Designing a nanobody against bacterial phosphoglycolate phosphatase

This site on bacterial phosphoglycolate phosphatase asks a binder to cover hydrophobic side chains and pair with an exposed stretch of backbone, all among charged groups that are costly to take out of water. Whenever I call a design better or poorer, the judgment comes from a prediction of its interface, and the structures too were computed rather than measured.

Target sequence: MYNTYIFDLDGTLLDTITDLAASCNYALRTHGMPEHSVDDVRRFVGNGVRKLMERAIPHGAENPDFEATFATFREHYMHHSLDTTQPYPGIPEVLAELKARGCRLAVVSNKMMAATVELCRHFFPDTIEVAIGEHEAEGIRKKPAPDTVFAALRELGVEKDRAVYVGDSDVDVQTAANSGLPCISVLWGFRDRDFLIQHGAKTFISAPSELLL

Starting nanobody: EVQLVESGGGLVQPGGSLRLSCAASGFDFKYSAMSWVRQAPGKGLEWIGRIEFSGSTDYNPSLKSLVTISRDNSKNTLYLQMNSLRAEDTATYYCAKFSRYSVRRSSDLGGVDYWGQGTTVTVSS

Predicted complex (target, then binder):
């Protein structure tokens, strides 16, 4: 029985793909570059927003317009992250029940720190206590390094022995392993079952209510 | 070491205005969410409002028309402007710092990791 839940955000708690794709394509269009489908962008997400744009921009980081295009993405997303983003069905109810059981709840994400905090404060202010996004400039490595998970546990003041990681991607499986936590892989997010199995996922759930079982 | 030092309290007449300051040091003020909280004599803590590092504010609805919270990141200073003061606004006023990772509601003081000493405001004729 777990008493602490560390959640990924994109593809796990929040359906963010439409807003991420909109900001990605806005940046690409602004700088005269080919746009991507939502499905393409879904494949690019998980390793932080710089990596998302490296995957989206022709020639990646070697493109002379990379930094300007990335800056356009970041600016647009900070103003548009709530345009269509919503929790997956069942998530608010499950978080409320876990909190009512006395569980401690945190989010760790490779999304920009400011966006991570803003989204969690907007959608989950009564349930999620702690949210940690990407801030490598301050010496905390992004996932799949365990740094953000350990920071979340420290902020909660809890030990990891009864903690579980919940996520939707291969990065989440690896983060949980690097943190020494069990991993629950959700099937409603950005990656399918076969992909997750190929990347070492072992425990799957198809609906948020299964976290209560 | 984190320090929060409030100032600007004192005696003020009903209907008057007062501006409180909170000098902050020992942490990265410009990236911290900050709050004002007050405690009237013999009463519990009452949350006044919170200002995000971006400047966005959230207020206790019962006090929203009477107060304005602002910040000056270049001076590491938090401000509370109070107008149309009443006797019931007599209290000790505290500056409070939230953990940078906290996503609790602004009114949930469990997210506060450091408190100032407080400054006393007395509203009396």
């Amino acid at each position: 029985m777990y008493n602490t839940y560390i959640f990924d955000l994109d593809g796990t708690l929040l359906d963010t793909i439409t807003d991420l794709a909109a900001s990605c394509n806005y940046a690409l269009r602004t700088h005269g570059m080919p746009e991507h489908s939502v499905d393409d962008v879904r494949r690019f997400v998980g390793n932080g927003v710089r990596k998302l744009m490296e995957r989206a921009i022709p020639h990646g980081a070697e493109n002379p317009d990379f930094e300007a295009t990335f800056a356009t993405f970041r600016e647009h997303y900070m103003h548009h992250s709530l345009d269509t983003t919503q929790p997956y069905p069942g998530i608010p109810e499950v978080l409320a029940e876990l909190k009512a059981r006395g569980c401690r709840l945190a989010v760790v994400s490779n999304k920009m720190m400011a966006a991570t905090v803003e989204l969690c404060r907007h959608f989950f202010p009564d349930t999620i206590e702690v949210a940690i996004g990407e801030h490598e400039a301050e010496g905390i490595r992004k996932k799949p390094a365990p740094d953000t998970v350990f920071a979340a546990l420290r902020e909660l003041g809890v030990e990891k022995d009864r903690a579980v990681y919940v996520g939707d991607s291969d990065v989440d499986v690896q983060t949980a392993a690097n943190s020494g936590l069990p991993c629950i892989s959700v099937l409603w997010g950005f990656r399918d079952r076969d992909f997750l199995i190929q990347h070492g996922a072992k425990t799957f759930i198809s609906a948020p209510s299964e976290l209560l079982l | 070491e984190v320090q929060l030092v409030e100032s600007g309290g004192g005696l003020v007449q009903p209907g008057g205005s007062l501006r409180l300051s909170c000098a902050a040091s020992g942490f990265d003020f410009k990236y911290s969410a900050m709050s004002w909280v007050r405690q009237a004599p013999g009463k519990g803590l009452e949350w006044i409002g919170r200002i995000e590092f971006s400047g966005s504010t959230d207020y206790n609805p019962s006090l929203k028309s009477l107060v304005t919270i602002s910040r000056d990141n270049s001076k590491n200073t938090l401000y509370l402007q109070m107008n149309s003061l009443r006797a019931e606004d007599t209290a000790t006023y505290y500056c409070a710092k939230f953990s940078r990772y906290s996503v609790r509601r602004s009114s949930d003081l469990g997210g506060v990791d450091y408190w100032g000493q407080g400054t006393t405001v007395t509203v009396s004729s």

Numbering runs sequentially along each chain and follows no antibody scheme. At the start, the binder's CDR3 lay along the target, with Y101 and V103 making backbone hydrogen bonds to target A131 and E129. From CDR2, binder E52 formed a salt bridge with target R121. Each candidate carried replacements in the binder and was compared with the working design, meaning the best one up to that point.

Candidate 1 combined Y31D in CDR1 with F98I in CDR3 and was a better predicted binder. Neither position held a steady contact with the target before or after, so the contacts do not explain the gain. Both replacements went into the working design.

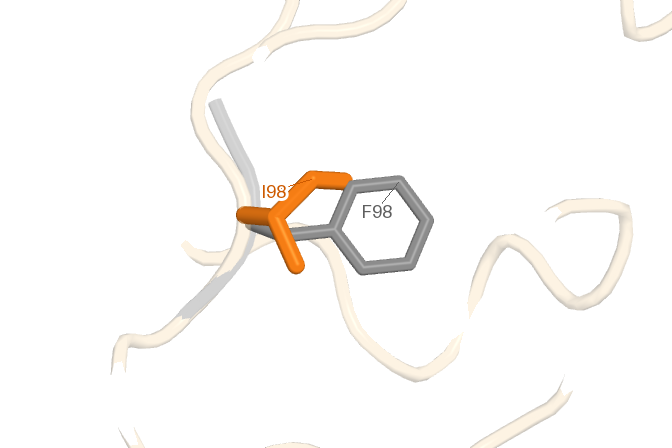
F98I is shown with the old side chain gray and the new one orange; target residues, blue in the close-ups, are too distant to appear here. Each close-up shows one of several predicted models, with close polar atoms joined by dashes; the text counts only contacts that most of the models share.

Candidate 2 brought F53M in CDR2 together with S99A and R100L in CDR3, and came out far ahead in the prediction. M53 settled against target A114, whereas the phenylalanine had found no lasting partner. A99 gave up a hydrogen bond to target E155 and only grazed R121, while L100 exchanged a salt bridge with target E138 for packing against H135. A flexible methionine may suit the helix surface around A114, but this candidate alone cannot assign the credit. All three replacements were carried forward.

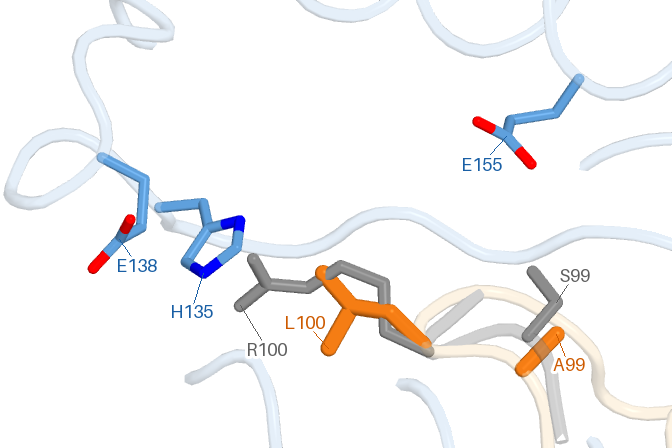
R100L and S99A are shown with target H135, E138 and E155.

Candidate 3, with Y101W, R104L and R105F in CDR3, was predicted to bind far worse. The tryptophan kept much of the tyrosine's packing and reached target I140, but lost the hydrogen bond to H135. L104 added contact with target D126 and a backbone bond to I128, while F105 lost both the salt bridge to target D126 and the backbone bond to P125. Extra hydrophobic surface apparently could not make up for those polar interactions, and the working design stayed as it was.

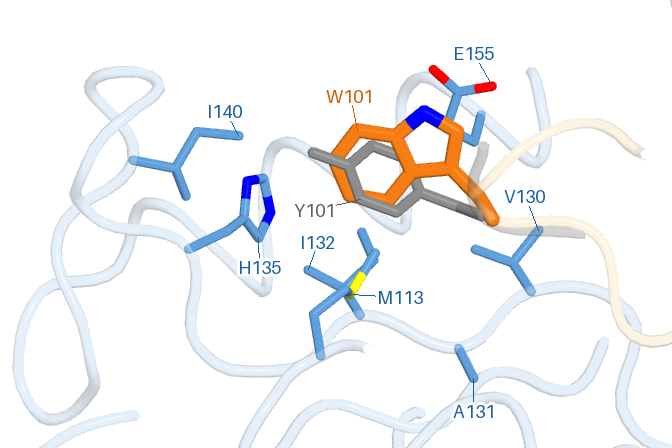
Y101W is shown among target M113, I132, H135, I140 and E155.

Candidate 4 made Y101W alone, and the predicted effect was strongly negative. The backbone bond to target A131 survived, but the ring now lay against V130, I132 and E155, without the tyrosine's contacts to M113 and H135. This replacement was thus damaging by itself, plausibly because the larger ring fits differently and has no hydroxyl to offer the histidine.

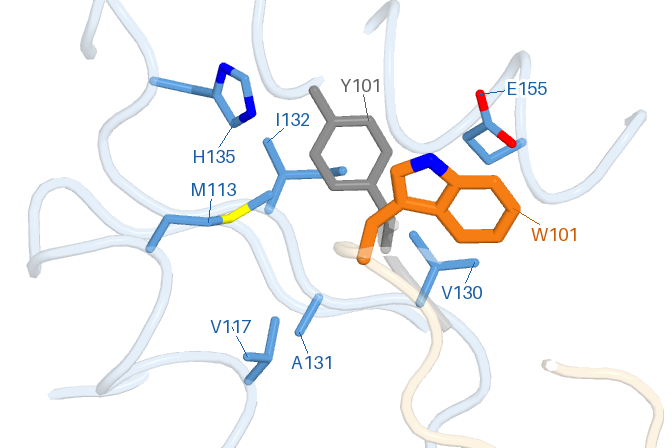
Y101W is shown with target M113, V130, A131, I132, H135 and E155.

Candidate 5 joined K30I, M53F and I98E, one in each CDR, and fell far behind in the prediction. Binder position 30 stayed off the target, F53 touched target M78 as well as A114, and E98 lost the isoleucine's faint contact with target R121. Such modest changes do not account for so large a loss.

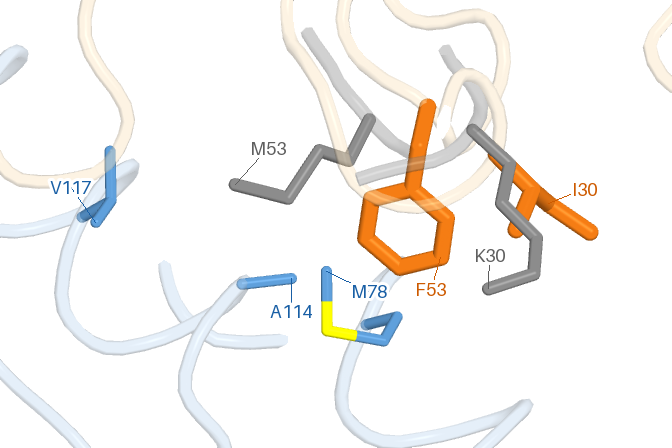
M53F and K30I are shown with target M78, A114 and V117.

Candidate 6 paired R50Y in CDR2 with V103D in CDR3 and was a far poorer predicted binder. The complex could not be modelled reliably, so there were no new contacts to read. Previously, binder R50 had rested against target R121, and V103 had sat in a pocket formed by target V117, C120, R121 and I128 through A131. Burying a carboxylate in that largely nonpolar space would probably be costly, although R50Y may have contributed.

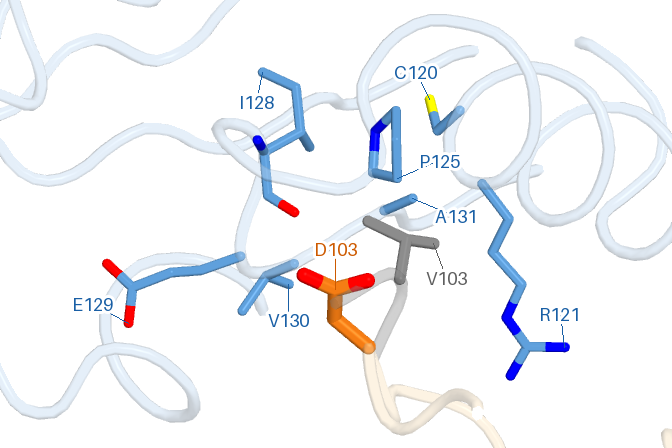
V103D is shown with target C120, R121, I128, E129, V130 and A131.

Candidate 7, the single CDR3 replacement S102Q, was predicted to bind worse. Glutamine preserved the backbone hydrogen bond to target R121, and the only other change was that binder D28 no longer lay near target E138. The contacts leave the loss unexplained, though a small residue may fit more easily between the tightly packed Y101 and V103 of the binder.

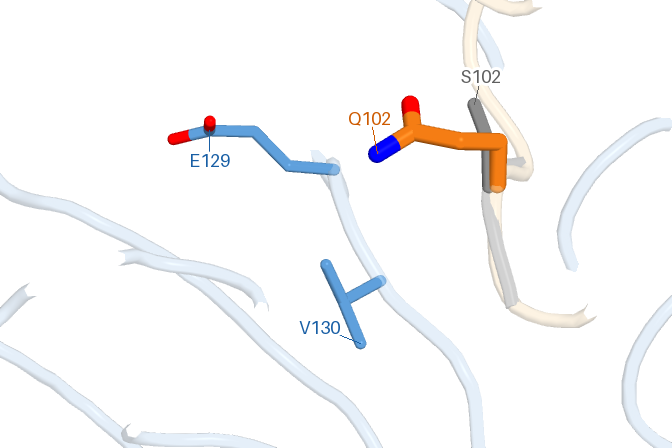
S102Q is shown beside target E129 and V130.

Candidate 8 carried E52I in CDR2 with V103Y and R105Q in CDR3, and the prediction put it far behind. I52 could not keep the salt bridge to target R121. Y103 lay against target R121 and P125 instead of filling the valine's pocket, and Q105 had no stable contact. The whole binder shifted, making new contacts through CDR2. The tyrosine may have been too large for the pocket, but salt bridges disappeared at the same time.

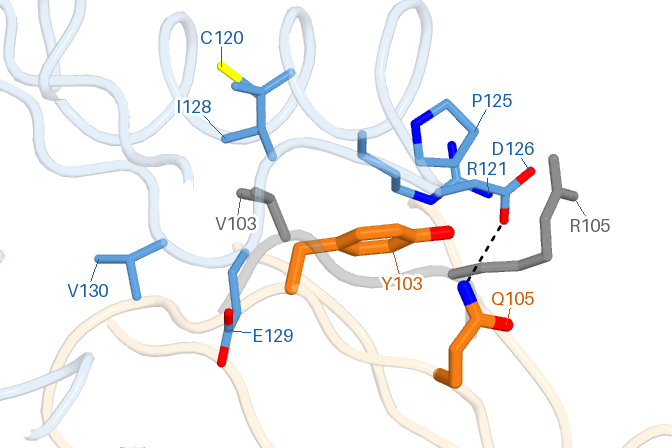
V103Y and R105Q are shown with target C120, R121, P125, D126 and E129.

Candidate 9 made L100R in CDR3 and came out ahead in the prediction. The restored arginine traded the leucine's packing on target H135 for the original salt bridge with E138, suggesting that this acidic edge prefers a positive partner. It also implies that the gain in candidate 2 came from F53M, S99A or both, with R100L merely carried along. This became the working design.

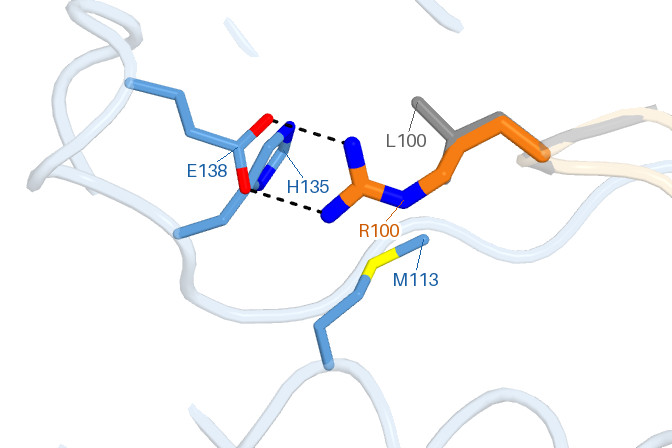
L100R is shown with target M113, H135 and E138.

Candidate 10 combined E52Q, Y101S and S102K, with a strongly negative predicted effect. Q52 still touched target E118 and R121 but lacked the charge for a salt bridge. S101 kept the backbone bond to target A131 and found a hydrogen bond to E155, yet all the ring's packing was gone, as was the bond to H135. K102 retained the backbone bond to target R121. Backbone pairing seemingly needs support from the side chains.

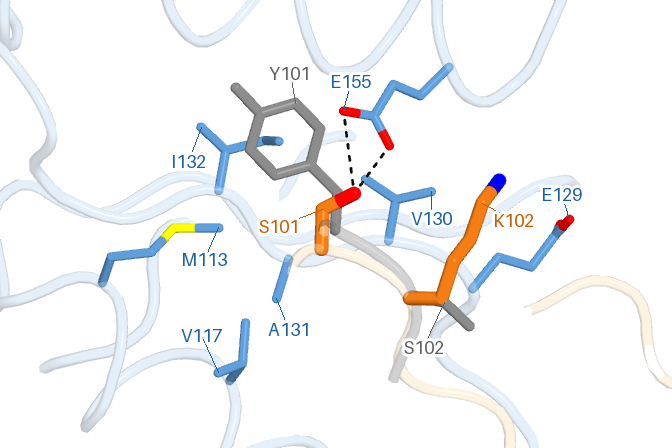
Y101S and S102K are shown with target M113, E129, V130, A131, I132 and E155.

Candidate 11 changed only Y101I and was a much poorer predicted binder. Isoleucine contacted target M113, V130, I132 and E155 and held the backbone bond to A131, but it neither touched H135 nor bonded to it. As with tryptophan, the likely lesson is that hydrophobic bulk cannot replace a ring with a well-placed hydroxyl.

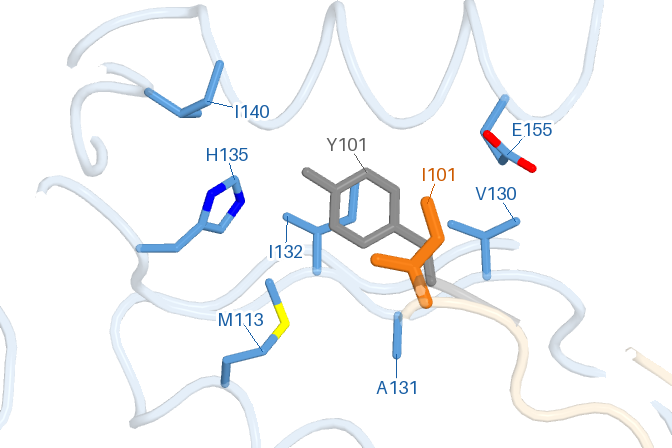
Y101I is shown among target M113, V130, I132, H135 and E155.

Candidate 12, with I98E and V112F in CDR3, came out behind in the prediction. E98 brushed target R121 much as isoleucine had, binder position 112 remained without a steady partner, and binder S54 gained contact with target M78. Nothing here clearly explains the decline; an effect on the loop's own shape is one possibility.

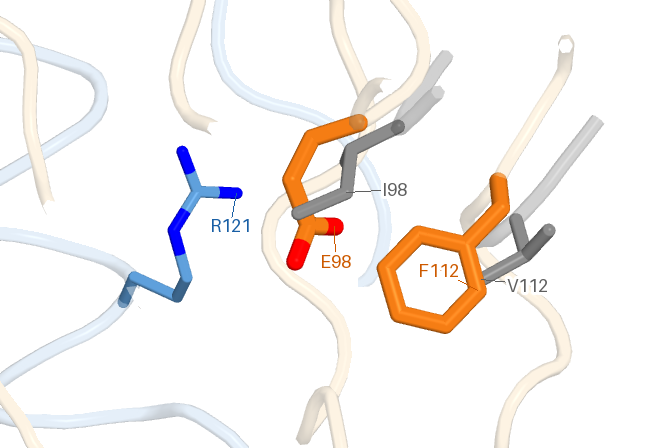
I98E and V112F are shown with target R121.

Candidate 13 put R100K, Y101L and R105S into CDR3 and was predicted to bind much worse. Although still positive, K100 only skimmed target E138 and formed no salt bridge. L101 lost contact with target H135, as isoleucine had. S105 kept the backbone bond to target P125 but offered D126 a hydrogen bond in place of a salt bridge. Any of these could have contributed.

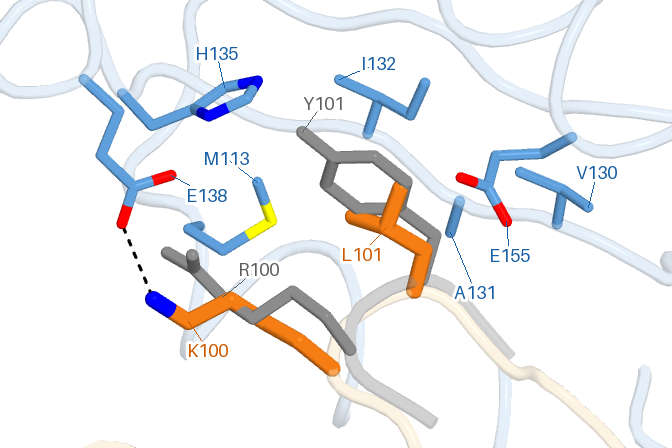
Y101L and R100K are shown with target M113, I132, H135, E138 and E155.

Candidate 14 paired K30M with M53F and landed far behind in the prediction. Binder position 30 again made no lasting contact, while F53 touched target A114 without reaching V117 as methionine did. Together with candidate 5, this suggests that a flexible chain follows the helix better than a rigid ring. Both candidates also removed binder K30, however, so the cause was not isolated.

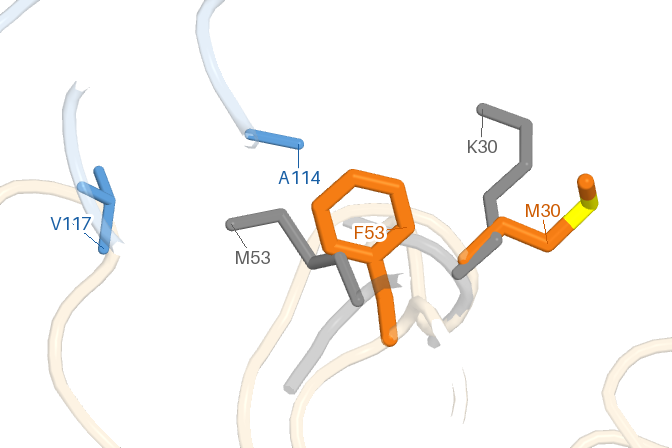
M53F and K30M are shown with target A114 and V117.

Candidate 15 introduced R50Y and S54M in CDR2 along with V103I, and the predicted effect was large and negative. Y50 stayed against target R121 and removed a close pairing of positive charges, which might have been expected to help. M54 traded a hydrogen bond to target E118 for contact with M78, and I103 kept all the valine's partners. The lost hydrogen bond is the most visible cost, but crowding from the extra carbon at 103 or the new ring at 50 cannot be excluded.

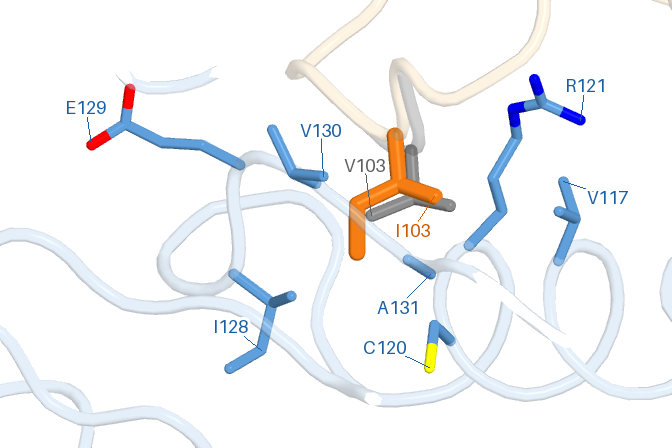
V103I is shown among target V117, C120, R121 and I128 through A131.

Candidate 16, R105A alone, was a poorer predicted binder. Alanine preserved both the packing and the backbone bond with target P125 but gave up the salt bridge to D126. That makes a fairly clean case that the arginine's charged end contributes to the modelled interface.

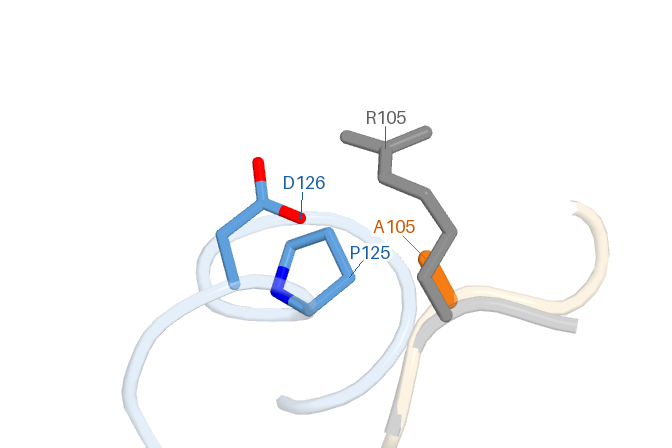
R105A is shown beside target P125 and D126.

Candidate 17 combined R50W with V103M and was predicted to bind far worse. W50 lay against target R121, and M103 reached the same pocket residues as valine. However, the backbone bonds from binder 103 to target E129 and from binder R105 to target P125 were both lost. The longer side chain may have lifted the loop out of register, though the tryptophan's share is unknown.

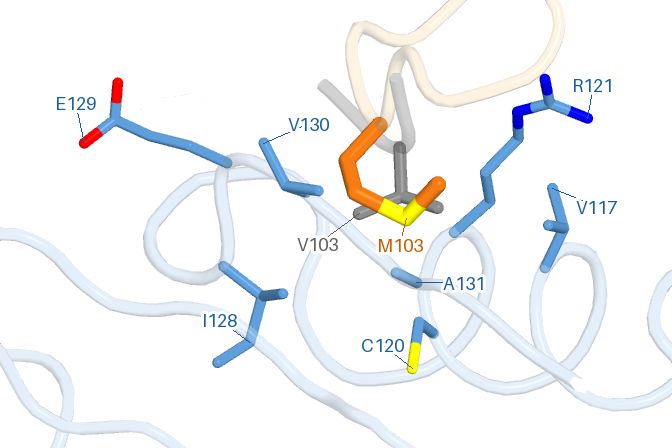
V103M is shown among target V117, C120, R121 and I128 through A131.

The best design overall was candidate 9, a far better predicted binder than the start, with a confidently modelled interface. It retained Y31D, F53M, F98I and S99A, with position 100 back at its original arginine.

Final nanobody: EVQLVESGGGLVQPGGSLRLSCAASGFDFKDSAMSWVRQAPGKGLEWIGRIEMSGSTDYNPSLKSLVTISRDNSKNTLYLQMNSLRAEDTATYYCAKIARYSVRRSSDLGGVDYWGQGTTVTVSS

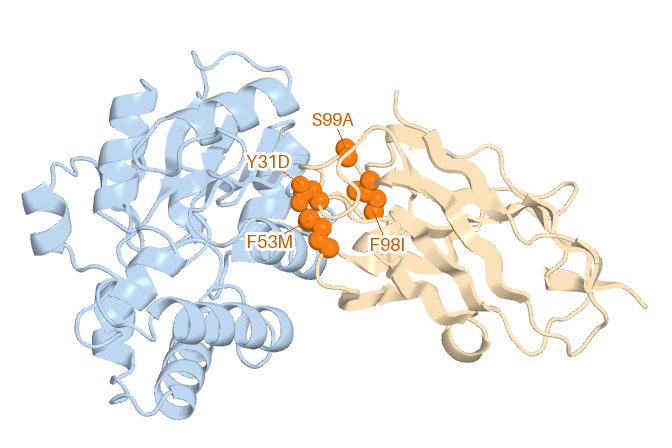
The final complex is shown with the target pale blue, the binder pale orange and the side chains that differ from the start as orange spheres.

For this target, the predictions favor a CDR3 that pairs its backbone with target A131, E129 and P125 and anchors itself with closely fitting side chains. The clearest preference is tyrosine at binder 101, packing against target M113 and I132 while hydrogen bonding to H135. Compact, nonpolar valine appears to suit binder 103, although it was never replaced alone, and serine is preferred to glutamine at 102. On either side, arginines at binder 100 and 105 meet target E138 and D126.

In CDR2, where the evidence comes only from combined replacements, the predictions favor an acid at 52 for target R121, methionine at 53 against target A114 and V117, and a small hydrogen-bonding residue at 54 for target E118. They argue against giving up the tyrosine at binder 101, putting charge or extra bulk at 103, or exchanging the salt bridges at 52, 100 and 105 for hydrophobic contact. Candidates with an aromatic residue at binder 50 or glutamate at 98 were also consistently poorer predicted binders, though always in company with other changes.